Q: A proline sits in a surface loop of the target, a bacterial HIT domain-containing protein, and a 70-residue minibinder is designed to lie against it.

The target is: MSDSSFVNPNNTQARGDDTYKNIIDKIKEDKVCPFCPEQLALYHKNPIITENDTWLLTKNMYPYKGAKHHFLLIHKKHISSPEELSADAKKDLFDIILWTNRELKIPGGTFFMRYGDTRYTGASVAHLHAQLVSSDPTQEGYEPVLARIG

The starting binder is: SRSEEEKKEALADFIESAREYEKEGTFNFKVFKRQARYLVRGYGFSDEVKEALEKSGGSEELLDALEKYL

Co-folded model of the target and the binder:
């Protein structure tokens, strides 16, 4: 997969069916970045919950099985690597994570960022974003949330 | 270009998601209105829909206005 590709359809198998893969295939055919502001509304139907100067917060449309919360933290400008983050963007990222935990009363979670060559990361979208995942261990039938790392 | 069915499905999905989100009480109308604007412009909705969106001054009013075009 070329590093210039905006999406990687090969990294959709963790969702367990072809629906997500078909959507990513269509986006690749359209040759657009789905996380840039003009395109996000066309491909992402969940409302943007909040923002700061450099990040958007929204619910993932395709949450991991068992997640009570699964958020996307999308960088507002098109970059693909944390090396491209400004100092302000780094601070803003943790600010919006902490805001999310406080506002939604999230007692614990996992924050991660897939970056760089999507063949190594399992990321479906190259545009830099982070994910915040939290489970509900009190729910009947609880099992840990599973994610493929790469 | 997008079909009329595709446009209505996207709008319906957006409205459903927004109404569910508003129940949680963390709605930011300014951000939501901007996202809705990108959606109606990008899908090629009519000027009537765009004008109804811009006249809306709150979340319920905006969602009610958009539902008329489903």
């Amino acid at each position: 997969m070329s590093d210039s590709s905006f999406v990687n359809p090969n990294n959709t198998q963790a969702r367990g069916d072809d629906t997500y893969k078909n959507i990513i295939d269509k986006i690749k055919e359209d040759k657009v970045c789905p996380f840039c502001p003009e395109q996000l509304a066309l491909y992402h139907k969940n409302p943007i919950i909040t923002e700061n100067d450099t990040w958007l917060l929204t619910k993932n449309m395709y949450p991991y099985k068992g997640a009570k919360h699964h958020f996307l933290l999308i960088h507002k400008k098109h970059i693909s690597s944390p090396e491209e983050l400004s100092a302000d963007a780094k601070k803003d990222l943790f600010d919006i994570i902490l805001w999310t935990n406080r506002e939604l009363k999230i007692p614990g979670g996992t924050f991660f960022m897939r970056y760089g060559d999507t063949r190594y990361t399992g990321a479906s979208v190259a545009h830099l974003h982070a994910q915040l995942v939290s489970s509900d261990p009190t729910q009947e039938g609880y099992e840990p949330v599973l994610a493929r790392i790469g | 270009s997008r079909s009329e069915e595709e446009k209505k499905e996207a709008l319906a999905d957006f409205i459903e998601s927004a109404r569910e989100y508003e129940k949680e009480g963390t709605f930011n109308f300014k951000v939501f209105k901007r996202q809705a604007r990108y959606l109606v412009r990008g899908y090629g909705f009519s000027d009537e829909v765009k004008e109804a969106l811009e006249k809306s001054g709150g979340s319920e009013e905006l969602l009610d206005a958009l539902e008329k075009y489903l």

How do they meet?

A: That proline is the target's Pro47, in a loop running from His44 to Ile48 and leading into a strand at Ile49. Two binder helices lie across this stretch. All structures and outcomes here are computed, and none is measured. Each variant is made from the template, meaning the best design so far, and compared with it. Mutations are always in the binder.

Q: Leu39, in helix 2, only grazes the target's Ala41 and Leu42. Is Leu39→Phe predicted to retain, exceed or fall short of the template's binding?

A: It far exceeds it, and becomes the template. Phe39 rests against the target's Lys45, where a flat ring plausibly suits the long hydrocarbon stem of lysine. The binder's Asn28 also gains a backbone hydrogen bond with the target's Ile49 and contact with Thr50, although Ser17 loses its hydrogen bond to the target's Asn46.

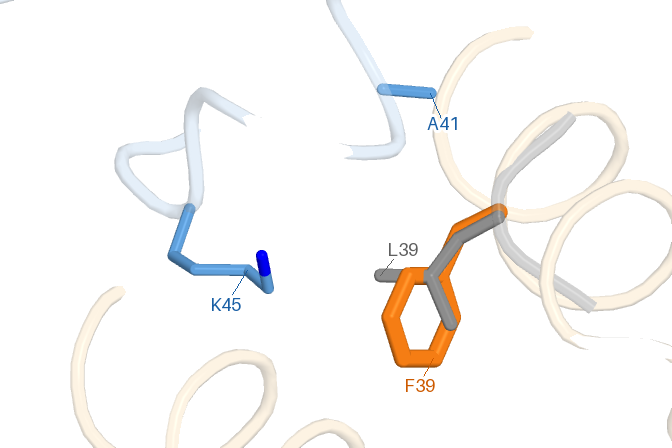
Leu39→Phe beside Ala41 and Lys45, with the old side chain gray, the new one orange and target residues blue. Only one of the repeated predictions is pictured each time, with dashes for its possible hydrogen bonds; the text goes by what most predictions agree on, which may be fewer bonds.

Q: Ser17, in helix 1, now skims the target's Lys45, Asn46 and Pro47, while Phe39 lies on Lys45. In the model, do Ser17→Ala and Phe39→Leu together tighten or loosen the complex?

A: They loosen it greatly. Ala17 touches Pro47, but Leu39 gives up Lys45, and the binder's Asn28 loses its new contacts. Undoing the previous gain may be explanation enough, so alanine cannot be judged separately.

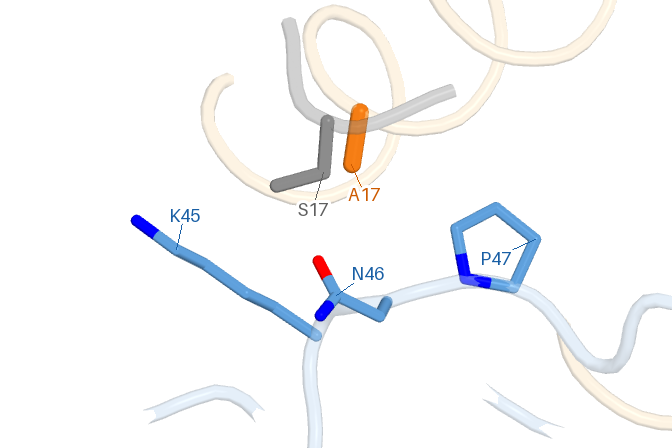
Ser17→Ala beside the target's Lys45, Asn46 and Pro47.

Q: Arg34, in helix 2, forms a salt bridge with the target's Glu51 but sits near its positive Lys76. How does Arg34→Asn look for predicted binding?

A: Poor; binding deteriorates. Short, neutral Asn34 makes no lasting contact with the target. The lost salt bridge may be the cost, at least in this template.

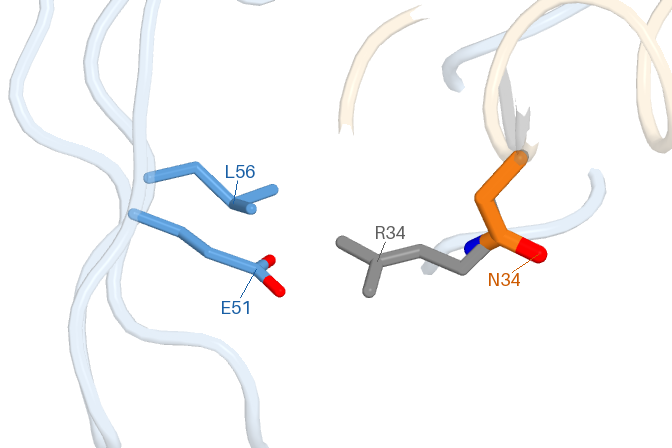
Arg34→Asn near the target's Glu51 and Leu56.

Q: Tyr21, in helix 1, lies against the target's Pro47, Ile49 and Lys59, and Phe27, in the following loop, touches Pro47. With Tyr21→Thr and Phe27→Ile, would predicted binding be weaker or stronger?

A: Much stronger, and both mutations enter the template. Thr21 keeps Pro47 and Ile49, and Ile27 keeps Pro47. The binder's Ser17 regains its hydrogen bond to Asn46, and its Ala18 reaches Pro47. Smaller side chains may let helix 1 settle closer, though this variant cannot divide the credit.

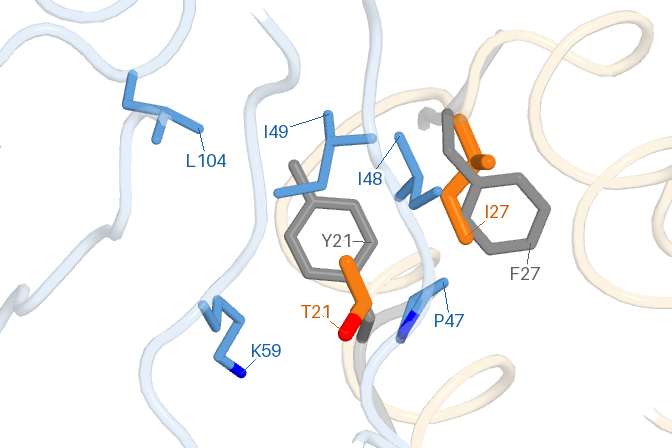
Tyr21→Thr and Phe27→Ile among the target's Pro47, Ile48, Ile49, Lys59 and Leu104.

Q: Thr21 sits on the target's Pro47 and Ile49. After Thr21→Glu, how well is the binder expected to bind?

A: Far less well. Glu21 keeps those contacts and adds a salt bridge with the target's Lys59. However, the binder's Ser17 loses Asn46, Ala18 loses Pro47, and Asn28 loses Thr50. The longer side chain seems to cost its neighbors more than the charge pair returns.

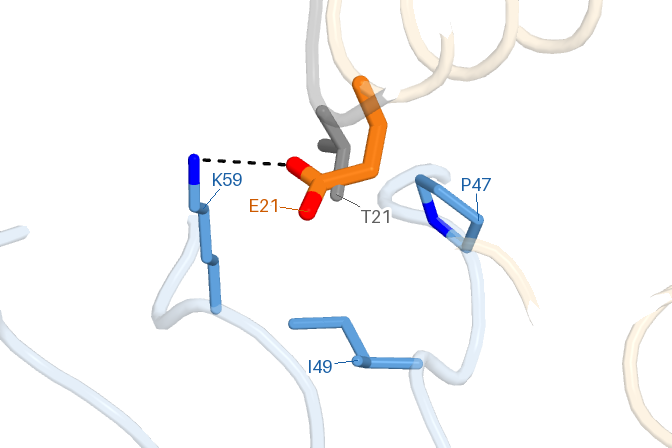
Thr21→Glu beside the target's Pro47, Ile49 and Lys59.

Q: Thr21→Met puts an uncharged chain on that same Pro47 and Ile49 surface. Is it predicted to retain, exceed or fall short of the template's binding?

A: It falls far short. Met21 extends to Lys59, and the binder's Phe39 picks up the target's Ala41, but Ser17 and Ala18 again lose their contacts, and Asn28 loses its backbone hydrogen bond. Tyrosine, glutamate and methionine all reach Lys59 and all accompany a less engaged helix 1, suggesting that size is the problem.

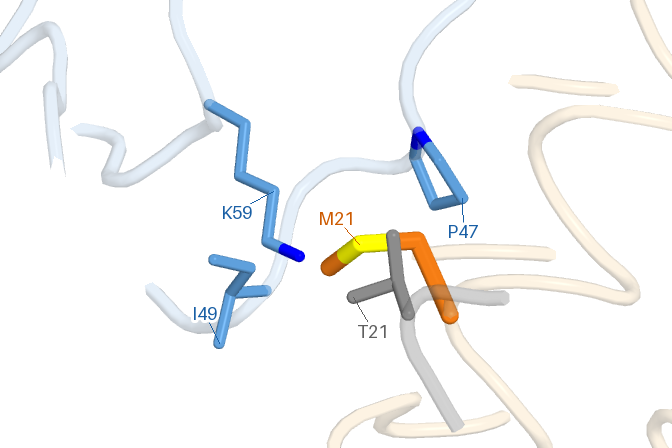
Thr21→Met beside the target's Pro47, Ile49 and Lys59.

Q: Phe32, in helix 2, presses on the target's Pro47. Does Phe32→Tyr tighten or loosen the modelled complex?

A: It loosens it. Tyr32 still meets Pro47, but the binder's Ala18 no longer does. The added hydroxyl may disturb the close fit around the proline in this template.

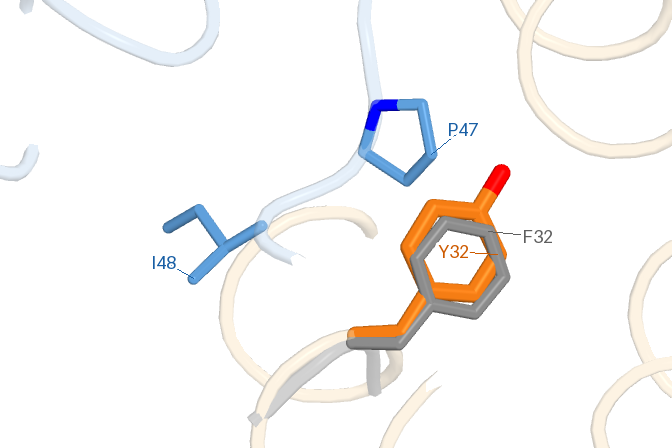
Phe32→Tyr beside the target's Pro47 and Ile48.

Q: Phe14, in helix 1, just brushes the target's Lys45. How does Phe14→Tyr look for predicted binding?

A: Very poor; binding deteriorates sharply. Tyr14 makes fuller contact with Lys45, but the binder's Gln35 shifts toward the target's Ala41, losing Pro47 and its hydrogen bonds to the backbone of Asn46 and Ile48. The larger side chain plausibly upsets that anchor.

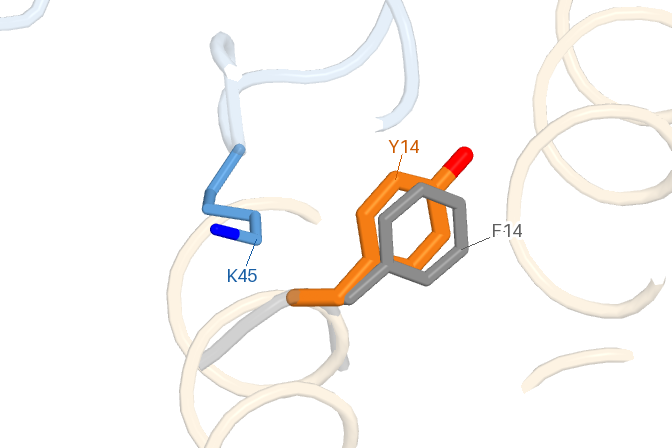
Phe14→Tyr beside the target's Lys45.

Q: Gly25, in the loop between the helices, has no stable contact with the target. Would Gly25→Val make predicted binding weaker or stronger?

A: Stronger, and it joins the template. Val25 nestles against the target's Ile49 and Leu104. It probably helps by covering hydrophobic surface that glycine, lacking a side chain, leaves open.

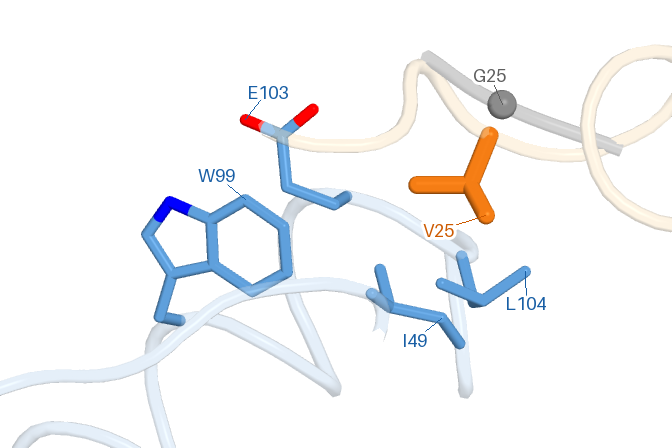
Gly25→Val near the target's Ile49, Trp99, Glu103 and Leu104.

Q: Arg2, near the binder's start, grazes the target's Leu42. Tyr43, in helix 2, lies against the target's Leu42 and Lys45, hydrogen bonding to Lys45 and the Leu42 backbone. After Arg2→Tyr and Tyr43→Ala, how well is the binder expected to bind?

A: About as well as before, so the template stays. Ala43 keeps only faint contact with Leu42, while Tyr2 takes up a hydrogen bond to that residue's backbone. Either one change offsets the other or this edge contributes little.

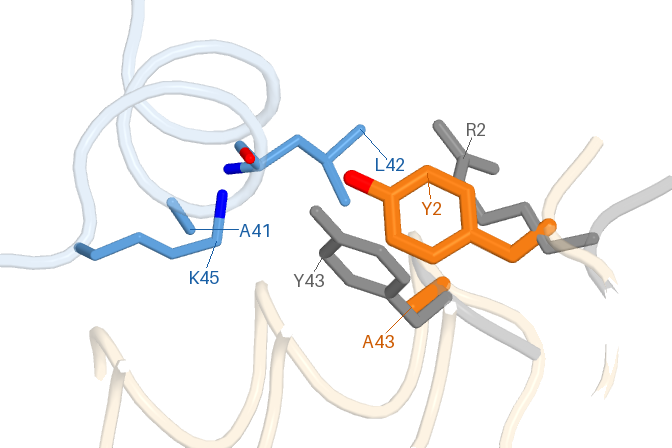
Tyr43→Ala and Arg2→Tyr with the target's Ala41, Leu42 and Lys45.

Q: Tyr43→Phe removes only the hydroxyl from that ring on Leu42 and Lys45. Is it predicted to retain, exceed or fall short of the template's binding?

A: It retains it, and is not carried forward. Phe43 keeps both neighbors without the hydrogen bonds. Those bonds appear dispensable, perhaps because water can satisfy the same groups.

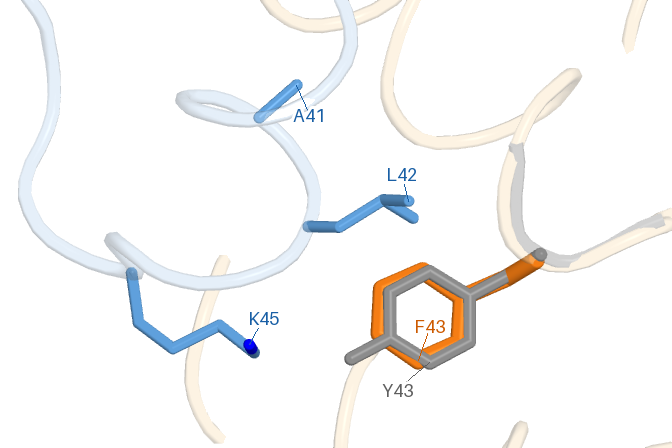
Tyr43→Phe beside the target's Ala41, Leu42 and Lys45.

Q: Arg34 still pairs with the target's Glu51, near Lys76. In the present template, does Arg34→Asn tighten or loosen the modelled complex?

A: Neither; it is essentially unchanged, and Arg34 stays. Asn34 again has no lasting contact, yet the earlier penalty is absent. The salt bridge may matter less with Thr21, Val25 and Ile27 in place, though the contacts do not settle this.

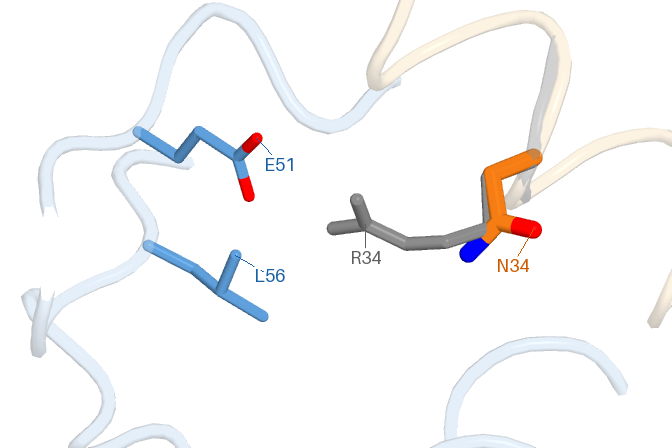
Arg34→Asn near the target's Glu51 and Leu56.

Q: Gln35, in helix 2, hydrogen bonds to the target's backbone at Asn46 and Ile48, and lies against Pro47 and Ile48. Phe39 rests on Lys45. How do Gln35→Arg and Phe39→Ile look for predicted binding?

A: Very poor; binding drops steeply. Arg35 bonds to the target's backbone at Leu40, His44 and Asn46, but loses Pro47 and the Ile48 bond. Ile39 meets Ala41 instead of Lys45. The binder's Phe14 gains Pro47 and Ile27 gains Ile49, while Ala18 loses Pro47. The rearranged fit seems less favorable, and either mutation could be responsible.

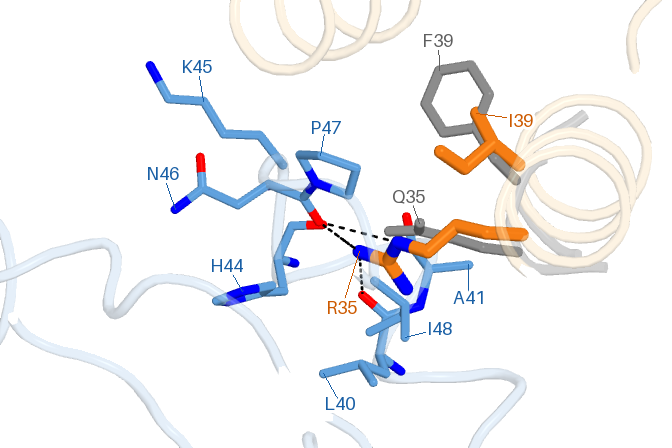
Gln35→Arg and Phe39→Ile with the target's Leu40, Ala41 and His44 through Ile48.

Q: Ile27 touches the target's Pro47. Would Ile27→Phe make predicted binding weaker or stronger?

A: Probably neither; the two are roughly equal, and Ile27 stays. Phe27 contacts both Pro47 and Ile49, so either hydrophobic shape appears to fit. This suggests that Thr21 supplied most of the earlier paired gain, although Val25 has been added since.

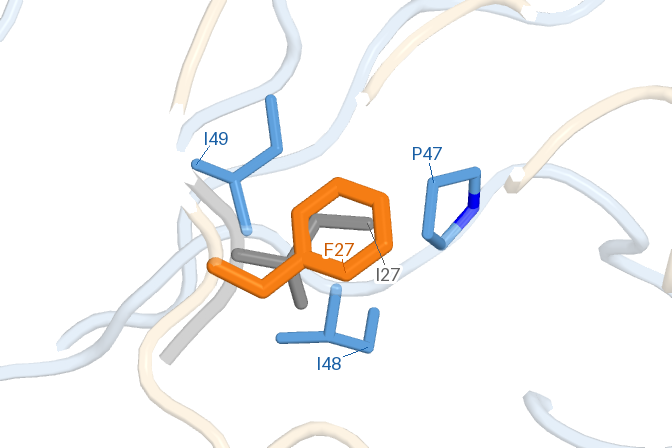
Ile27→Phe beside the target's Pro47, Ile48 and Ile49.

Q: Tyr38, in helix 2, leans on the target's Pro37 and Glu38. After Tyr38→Ile, how well is the binder expected to bind?

A: About as well as before, leaving the template unchanged. Ile38 touches the target's Ala41 instead, and the binder's Arg34 is no longer close to Lys76. One modest contact seems to substitute for another.

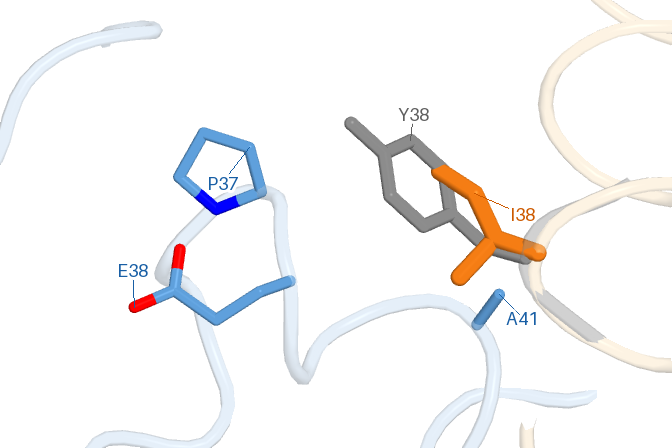
Tyr38→Ile near the target's Pro37, Glu38 and Ala41.

Q: Phe14 brushes the target's Lys45, and Phe32 presses on Pro47. With Phe14→Asn and Phe32→Tyr, is the variant predicted to retain, exceed or fall short of the template's binding?

A: It retains it, and neither mutation is kept. Asn14 contacts Lys45 and Tyr32 stays on Pro47. The binder's Gln35 gains Ala41, Val31 loses Thr50, and Arg34 is clear of Lys76. Tyr32 was unfavorable earlier, so either the smaller residue at 14 or the newer template may accommodate it.

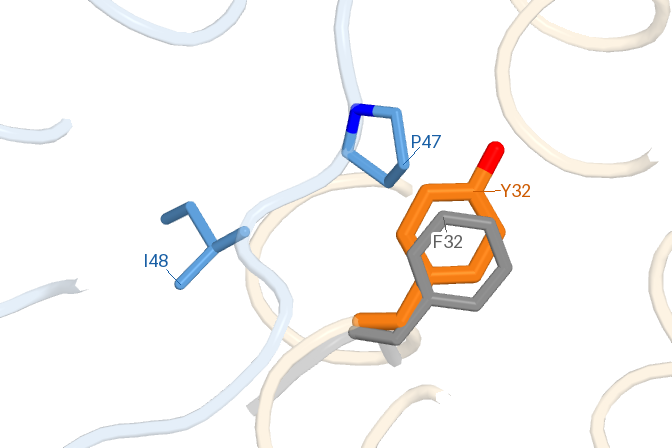
Phe32→Tyr beside the target's Pro47 and Ile48.

Q: Gln35 holds the target's backbone on both sides of Pro47, and Phe39 covers Lys45. Do Gln35→Arg and Phe39→Asp tighten or loosen the modelled complex?

A: They loosen it severely. The binder cannot be placed reliably, so no new contacts can be described. Replacing both a backbone-binding amide and a hydrophobic ring with charged groups may remove too much of the fit, but their effects cannot be separated.

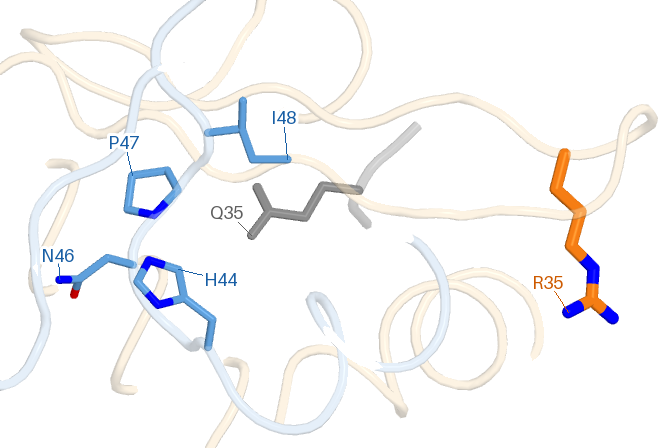
Gln35→Arg, with the variant laid onto the earlier design's pose, near the target's His44, Asn46, Pro47 and Ile48.

Q: Phe14 has only its light contact with the target's Lys45, and Arg34 pairs with Glu51. How do Phe14→Met and Arg34→Glu look for predicted binding?

A: Unremarkable, with binding and template unchanged. Met14 also just skims Lys45, and Glu34 finds no steady partner. Even a reversed charge is tolerated in this pairing, which supports the idea that the salt bridge now contributes little.

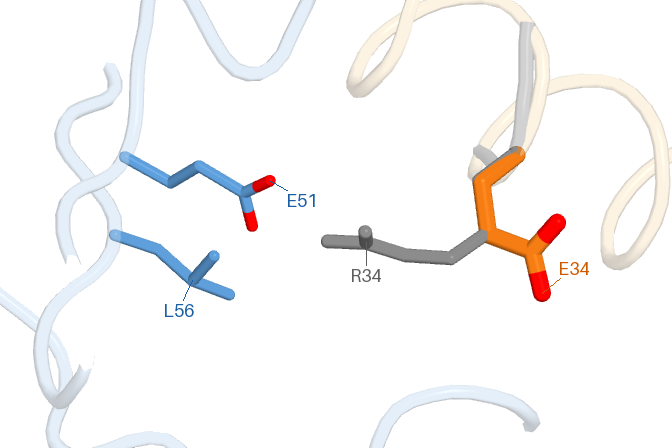
Arg34→Glu near the target's Glu51 and Leu56.

Q: Val31, in helix 2, fits against the target's Ile48, Thr50 and Glu51. Would Val31→Leu make predicted binding weaker or stronger?

A: Much weaker. Leu31 keeps Thr50 and Glu51 but loses Ile48. The binder's Ala18 also loses Pro47, and Asn28 loses Thr50. Leucine is longer and branches farther from the backbone, so it may hold the binder off a surface that valine fits closely.

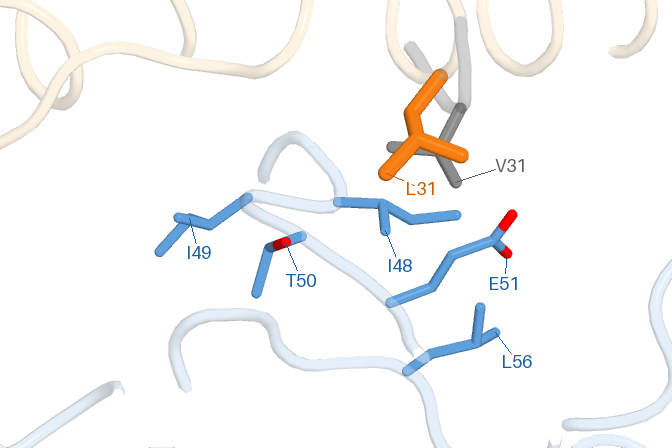
Val31→Leu beside the target's Ile48, Ile49, Thr50, Glu51 and Leu56.

Q: Which design is best overall?

A: The template carrying Tyr21→Thr, Gly25→Val, Phe27→Ile and Leu39→Phe. It is predicted to bind far better than the starting design, with a confidently modelled interface.

Its sequence is: SRSEEEKKEALADFIESARETEKEVTINFKVFKRQARYFVRGYGFSDEVKEALEKSGGSEELLDALEKYL

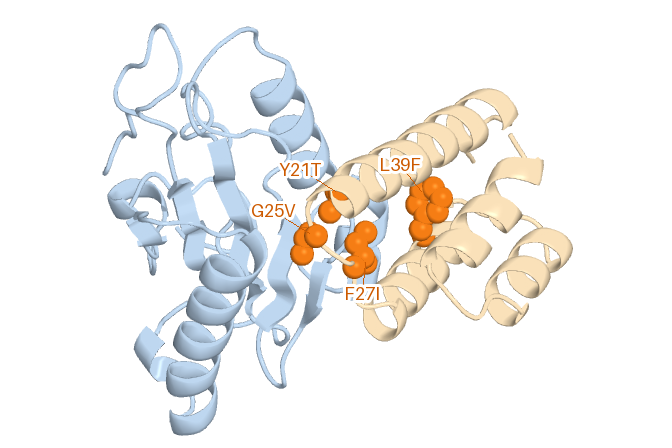
The whole final complex, with the target pale blue, the binder pale orange and side chains that differ from the start as orange spheres.

Q: What does this target want from a binder?

A: The predictions favor a close, mostly hydrophobic fit around the target's Pro47, Ile48 and Ile49. On the binder, that means compact Thr21 and Val31, Ala18 and Phe32 against the proline, and isoleucine or phenylalanine at 27. Val25 extends the cover to the target's Leu104, and an aromatic ring at 39 suits Lys45.

The favored designs also keep hydrogen bonds from the binder's Gln35 and Asn28 to the target's backbone, and from Ser17 to Asn46, though no variant isolates their worth. Binder positions 38 and 43 look more forgiving, as does 34 in the later template.

The predictions disfavor long side chains at 21, leucine at 31, tyrosine at 14, and arginine at 35 combined with loss of Phe39. Tyrosine at 32 depends on context. An extra contact, even a salt bridge, seems a poor trade when it loosens the fit around Pro47.